Nanobody variants against holo-[acyl-carrier-protein] synthase

Our target is holo-[acyl-carrier-protein] synthase from Planctomycetia: MEILGLGTQVMECARVRQLLDEHADAFLRQVYTDREVRFCNAKRQTTEQYTALWAAKEAVFRALGTTWKRGMNWTDVEIFCDPGTPPHATVSGATRELMTARGANHVMLTLAFCRSFATATAIAGRAAGPPVPEDTALDD

The starting nanobody, numbered sequentially along its chain, is: EVQLVESGGGLVQPGRSLTLSCAASGFDVDENLVGWYRQAPGKQRELVAAIYPEELYYADSVKGRFTISRDNAKNSIYLQMNSLRPEDTALYYCAALILPQYETYWGQGTQVTVSS

In silico complex, binder last:
Amino acid sequence: MEILGLGTQVMECARVRQLLDEHADAFLRQVYTDREVRFCNAKRQTTEQYTALWAAKEAVFRALGTTWKRGMNWTDVEIFCDPGTPPHATVSGATRELMTARGANHVMLTLAFCRSFATATAIAGRAAGPPVPEDTALDD
Amino acid sequence: EVQLVESGGGLVQPGRSLTLSCAASGFDVDENLVGWYRQAPGKQRELVAAIYPEELYYADSVKGRFTISRDNAKNSIYLQMNSLRPEDTALYYCAALILPQYETYWGQGTQVTVSS
């Protein structure tokens, strides 16, 4: 894989706990997809999991050479943490357009947390695939 | 500095209407998450309605009766409350969550009492 960018983010779990406690759906709808909410709510370390997913979204933005800005949604980045597989992300919306414009077609992701903090690191790159037809038109 | 000042609360009979106002300063209401919350005696504070940059939210208990709106020129948000019921009795708070960090600011609250 050709590496085009790298981003990392650290977030305090206590900060996210306060937002969840005080604002619930008002905050959740801005940052997380319905699937992500269901995933986090199923975990014992619920707050830490929410914090890790939010950190992961910002790490993806940073790997693309930006941060969250108006016109972009955190839900453009959806995080998947299935058991037995590495975490991964999908990118949509305005953020996908930025990703394509920077020549990236793949995002690698790792995340970790403890009681106090969560962190994530993302790499944006161009994955080498099978040989492509000579006239591929998908590099836009 | 961020400030939120609620007004418009009072005592009304069931079935009547009230409009709550929240005057904001120190941030722009059209660039941040702002909303109305309420706390009835002995209950947890709950979200009533919120206005996001691109969408609106209403709690199920108020859908069809309450309308949140924003006046960017006056930097204010409003809650139009129609068909009021005794269970709407609560202290109503305006809140702002400042993007991108969602730092939270609360108003002092305005009391709404729905009683015969």

Every structure and binding outcome here is computed, and none has been measured.

We begin with the binder bearing tryptophan in place of Glu31, in CDR1, and tyrosine in place of Thr104, in CDR3. It is predicted to stick to the target far worse than the start, which remains the running best. Glu31 had a backbone hydrogen bond to the target's Arg70, and Thr104 a hydrogen bond to its His23. Large rings may fit poorly here, but the variant cannot be placed reliably, and we cannot separate the mutations.

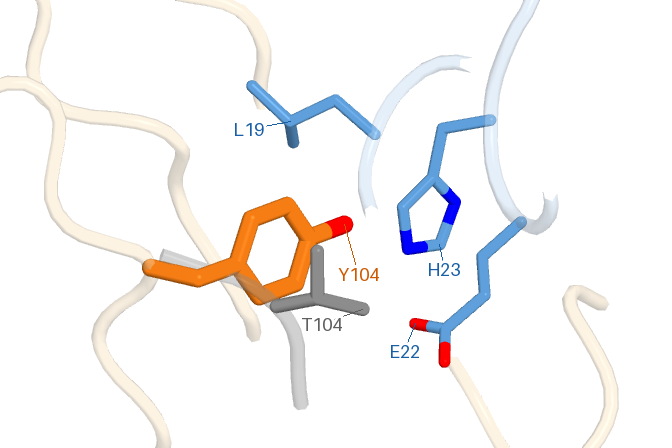
Tyrosine (orange) in place of Thr104 (gray), with target residues Leu19, Glu22 and His23 in blue. Dashes in these pictures mark polar contacts in a single prediction; the description keeps to bonds found in a majority of the models.

The form with alanine in place of Leu99, in CDR3, is predicted to grip more tightly and becomes the running best. Alanine rests against the target's Trp68, as leucine did. Elsewhere, the binder's Glu31 gains a salt bridge to Arg70, its Leu97 meets Phe27, and its Tyr102 hydrogen bonds to Trp74. The smaller side chain may let its neighbours settle closer.

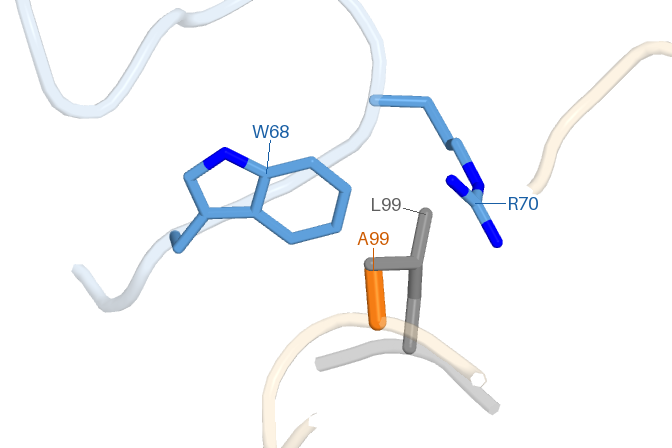
Alanine in place of Leu99, with the target's Trp68 and Arg70.

Now put glutamate in place of Ala99, and the binder is expected to bind far less readily. Where alanine touched the target's Trp68, we no longer have a trustworthy arrangement to inspect. A longer, charged side chain probably suits this aromatic patch poorly, and alanine stays.

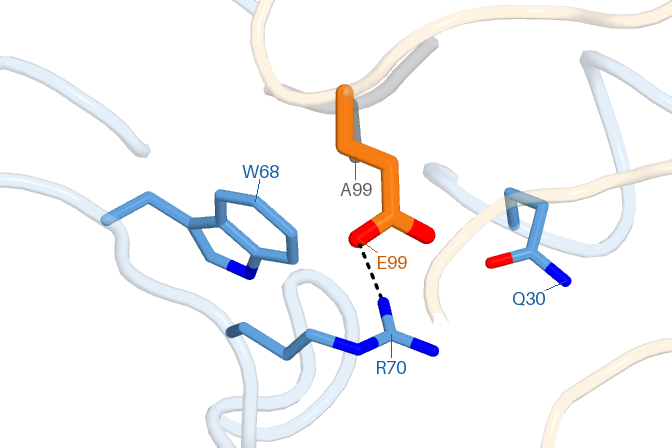
Glutamate in place of Ala99, with the target's Gln30, Trp68 and Arg70.

With valine in place of Glu31 and arginine in place of CDR3's Tyr102, predicted affinity is severely compromised. Valine cannot keep the salt bridge to the target's Arg70. Arginine brings a charge where tyrosine lay among largely hydrophobic target residues, including Leu19, Phe27, Trp54 and Trp74. Either mutation could matter, but no dependable complex emerges, and both are dropped.

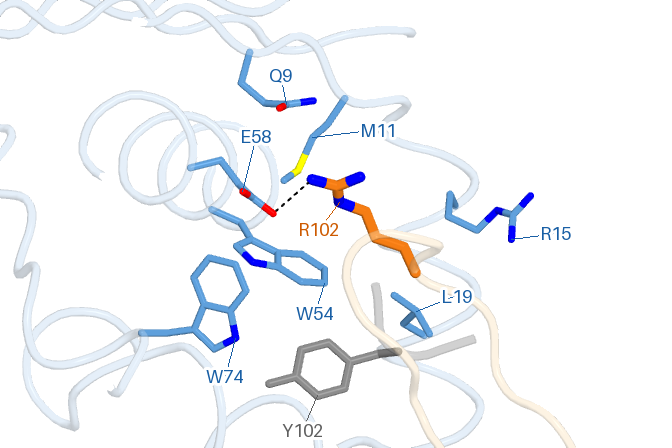
Arginine in place of Tyr102, with target residues including Arg15, Leu19, Trp54 and Trp74.

The binder bearing phenylalanine in place of Tyr57, in CDR2, is predicted to stick about as well as the running best. Either ring only grazes the target's Asp25, so the hydroxyl seems to matter little in this arrangement. The binder's Leu47 and Leu97 lose contact with Ala26 and Phe27, respectively, at no evident cost. The running best is unchanged.

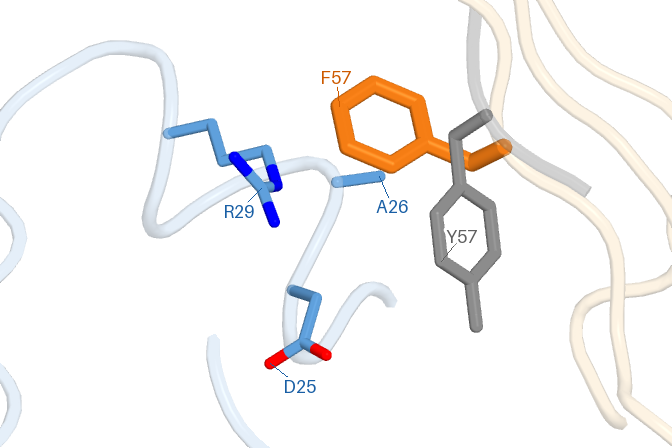
Phenylalanine in place of Tyr57, with the target's Asp25, Ala26 and Arg29.

The form with tyrosine in place of Asn32, in CDR1, and valine in place of Pro100, in CDR3, has a tighter predicted grip, and both mutations carry forward. Position 32 trades a hydrogen bond to the target's Arg70 for packing against Trp68, which valine touches as proline did. The binder also shifts. Its Asp28 and Asp30 form salt bridges to Arg70 while Glu31 loses its own, its Leu33 exchanges Gln30 for His23, and its Leu47 leaves Ala26. Better coverage of Trp68 and the new charge pairs may explain the gain, though neither mutation can take sole credit.

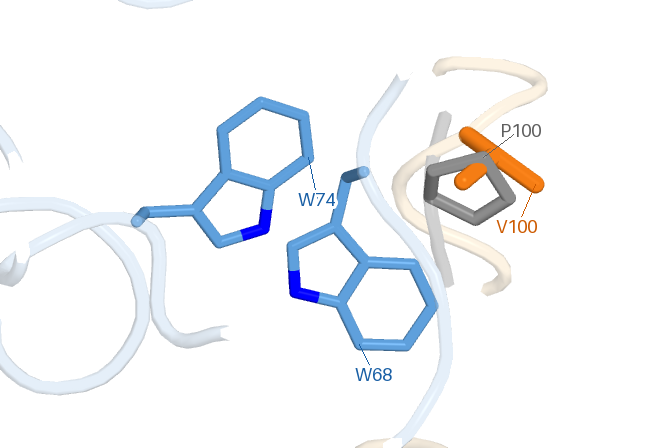
Valine in place of Pro100, with the target's Trp68 and Trp74.

On this background, put phenylalanine in place of Tyr57 again. The variant is expected to bind more readily and becomes the running best. In the shifted arrangement, either ring lies against the target's Ala26 and Arg29, where a less polar ring may better suit the methyl group and arginine's hydrocarbon stem. The binder's Glu31 also regains its salt bridge to Arg70, and its Ala99 meets Trp74. So the same mutation can fare differently once its surroundings move.

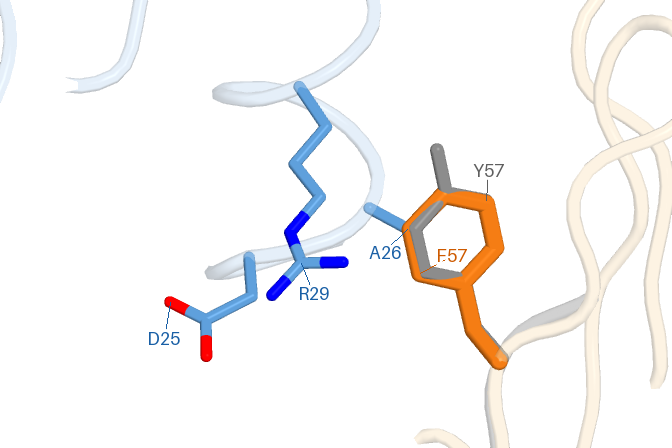
Phenylalanine in place of Tyr57, with the target's Asp25, Ala26 and Arg29.

For arginine in place of Glu103, in CDR3, computed affinity is essentially unaltered. Both side chains merely brush the target's Leu19, which is probably why even a charge reversal is tolerated. We keep glutamate.

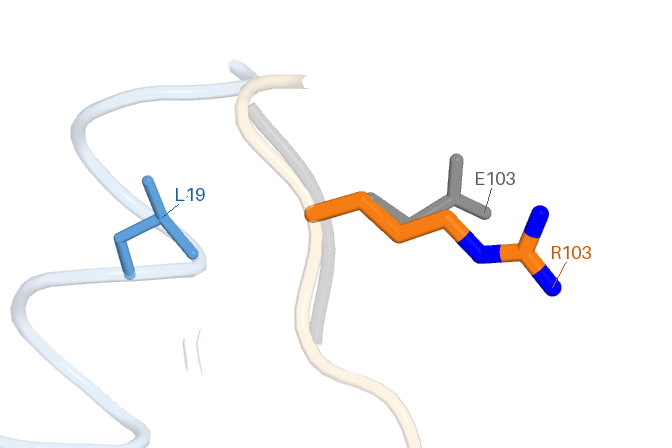
Arginine in place of Glu103, with the target's Leu19.

The binder bearing phenylalanine in place of Tyr102 is predicted to stick far worse than the running best. By now, tyrosine sits against the target's Met11, Arg15 and Trp54, with a backbone hydrogen bond to Arg15 and a hydrogen bond to Glu58. Phenylalanine keeps the packing but loses both bonds. Since only a hydroxyl is removed, we can infer that it helps anchor the loop, and tyrosine stays.

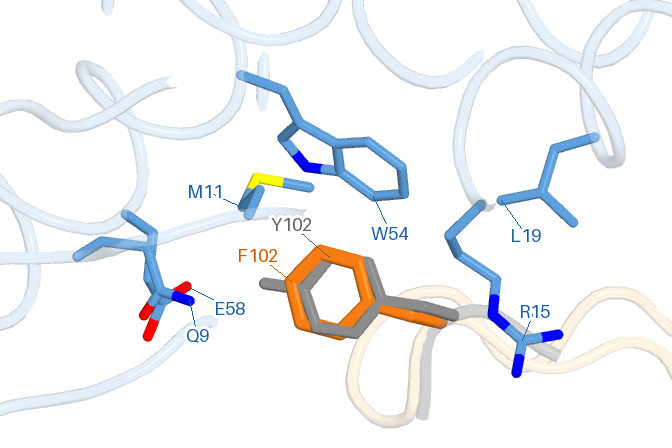
Phenylalanine in place of Tyr102, with target residues including Met11, Arg15, Trp54 and Glu58.

The form with tyrosine in place of Ala99 is modelled as gripping far less tightly and is set aside. Alanine touched the target's Trp74, whereas tyrosine reaches Gln30, Trp54 and Trp68 and hydrogen bonds to Gln30. But the binder's Tyr102 loses its bond to Glu58, its Val100 leaves Trp68, and its Leu33 leaves His23. Bulk here seems to displace other contacts, consistent with alanine also outranking leucine and glutamate.

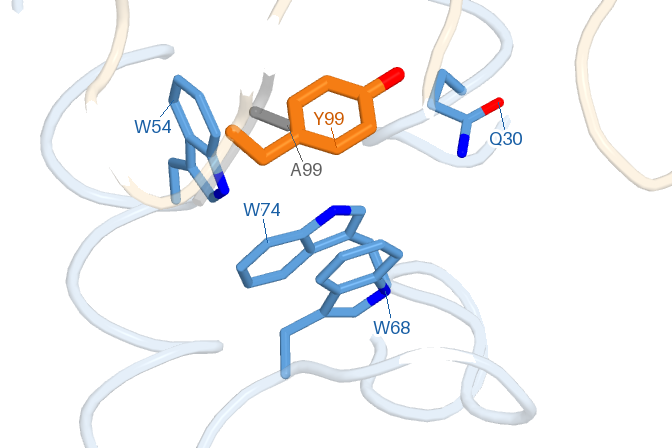
Tyrosine in place of Ala99, with the target's Gln30, Trp54, Trp68 and Trp74.

Put alanine in place of Val100, and the binder is expected to bind much as before. Both residues lean on the target's Trp68, so a methyl group appears sufficient there. The running best retains valine.

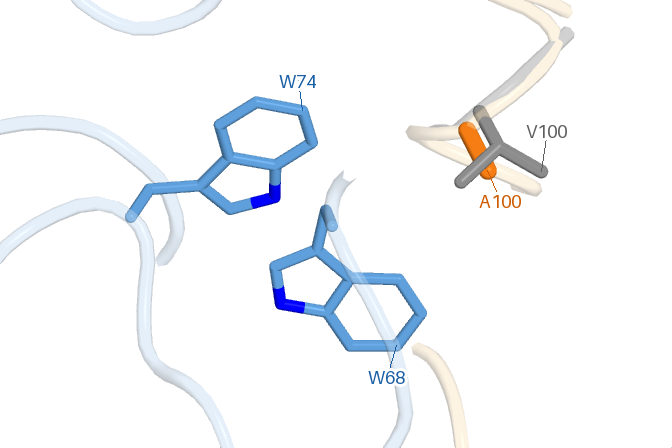
Alanine in place of Val100, with the target's Trp68 and Trp74.

With arginine in place of Phe57, predicted affinity is badly compromised. Phenylalanine covered the target's Ala26 and Arg29, while arginine touches only Arg29 and brings two positive charges together. Repulsion is a likely cause, and the binder's Leu33 also loses His23. New contacts from its Leu47 and Tyr52 do not compensate, so phenylalanine stays.

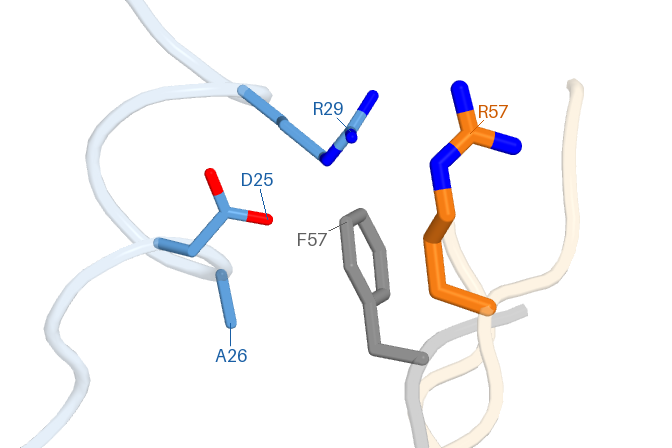
Arginine in place of Phe57, with the target's Asp25, Ala26 and Arg29.

The binder bearing glycine in place of Asp30, in CDR1, is computed to stick far worse than the running best. Aspartate formed a salt bridge with the target's Arg70, and glycine makes no lasting contact. The lost charge pair, perhaps along with a floppier loop, seems to outweigh extra packing by the binder's Tyr52 and Phe57. We keep aspartate.

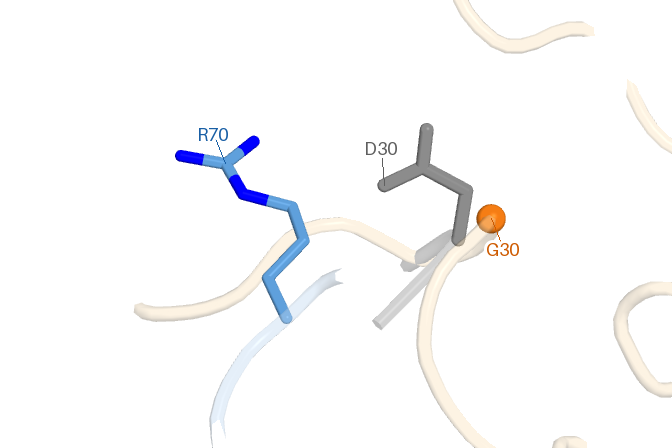
Glycine in place of Asp30, with the target's Arg70.

The form with glutamate in place of Asp28, in the same loop, is predicted to grip about as tightly. Glutamate still touches the target's Arg70 but lacks aspartate's salt bridge. That bridge may be dispensable while the neighbouring acids remain. The running best stands.

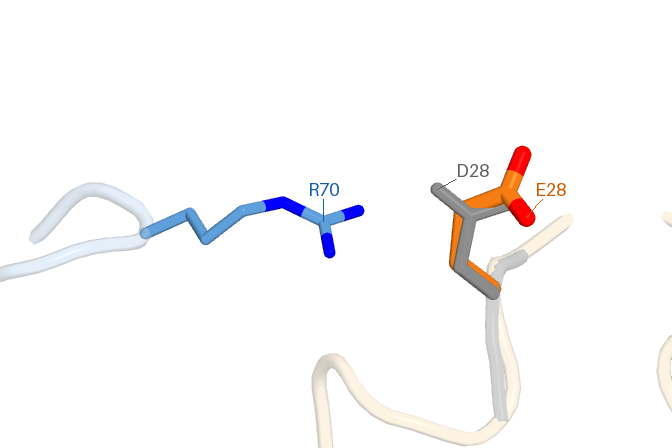
Glutamate in place of Asp28, with the target's Arg70.

Put methionine in place of Phe57 and leucine in place of Val100, and the binder is expected to bind far less readily. A flexible chain replaces the ring against the target's Ala26 and Arg29, and a larger one replaces valine beside Trp68. Shape may matter beyond hydrophobicity, but without a reliable complex the contacts cannot explain the loss. Neither mutation is kept.

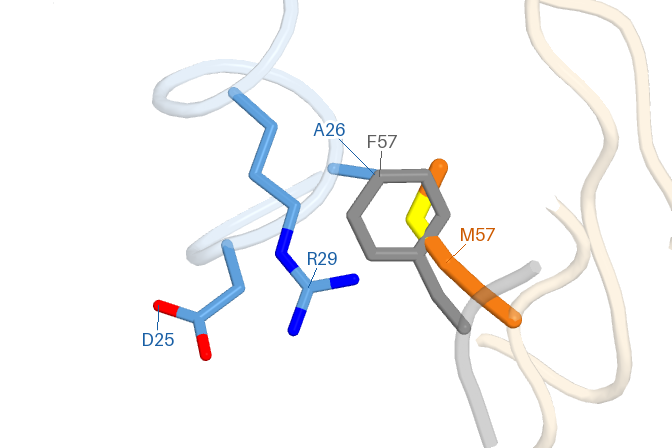
Methionine in place of Phe57, with the target's Asp25, Ala26 and Arg29.

For serine in place of Leu33, in CDR1, and isoleucine in place of Tyr102, modelled affinity is severely compromised. Serine offers less nonpolar surface to the target's His23 and Ala26, and isoleucine has neither the ring that met Trp54 nor a hydroxyl for Glu58. The variant's placement is uncertain, so we cannot divide the loss between the mutations.

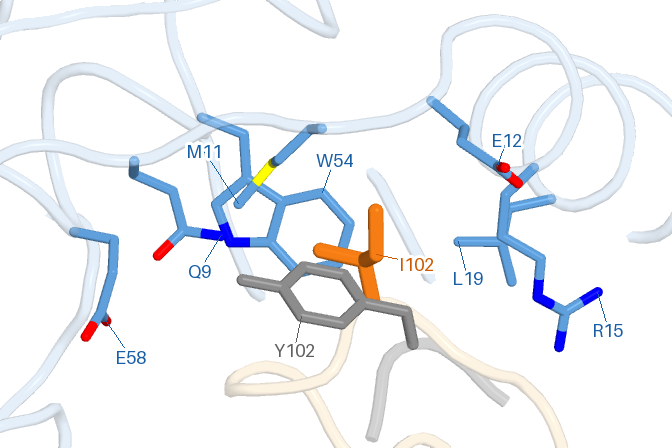
Isoleucine in place of Tyr102, with target residues including Met11, Arg15, Trp54 and Glu58.

The overall best carries tyrosine in place of Asn32, phenylalanine in place of Tyr57, alanine in place of Leu99 and valine in place of Pro100. Its interface is confidently modelled, and it is predicted to bind far better than the start: EVQLVESGGGLVQPGRSLTLSCAASGFDVDEYLVGWYRQAPGKQRELVAAIYPEELFYADSVKGRFTISRDNAKNSIYLQMNSLRPEDTALYYCAALIAVQYETYWGQGTQVTVSS

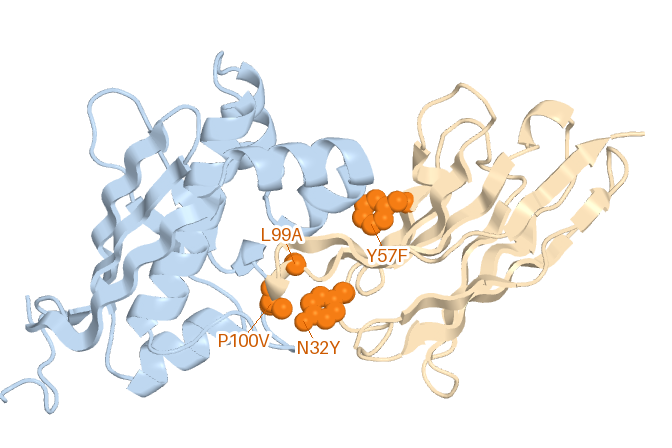
The whole final complex, with the target pale blue, the binder pale orange and side chains that differ from the start as orange spheres.

So what does this target want? The predictions favor an acidic CDR1 around its Arg70, especially the binder's Asp30, alongside Asp28 and Glu31. They favor tyrosine at binder position 102, with a ring for the target's Met11, Arg15 and Trp54 and a hydroxyl for Glu58. The target's Trp68 and Trp74 are well served by alanine at 99, valine or alanine at 100, and Tyr32, whose separate contribution is untested. Its Ala26 and Arg29 suit phenylalanine at 57 in the final arrangement, with the binder's Glu55 supplying the opposite charge. The binder's Leu33, Tyr37, Leu97 and Thr104 surround the target's His23, though none is varied alone. The predictions argue against bulk or negative charge at 99, positive charge at 57, and removing either the acid at 30 or the hydroxyl at 102.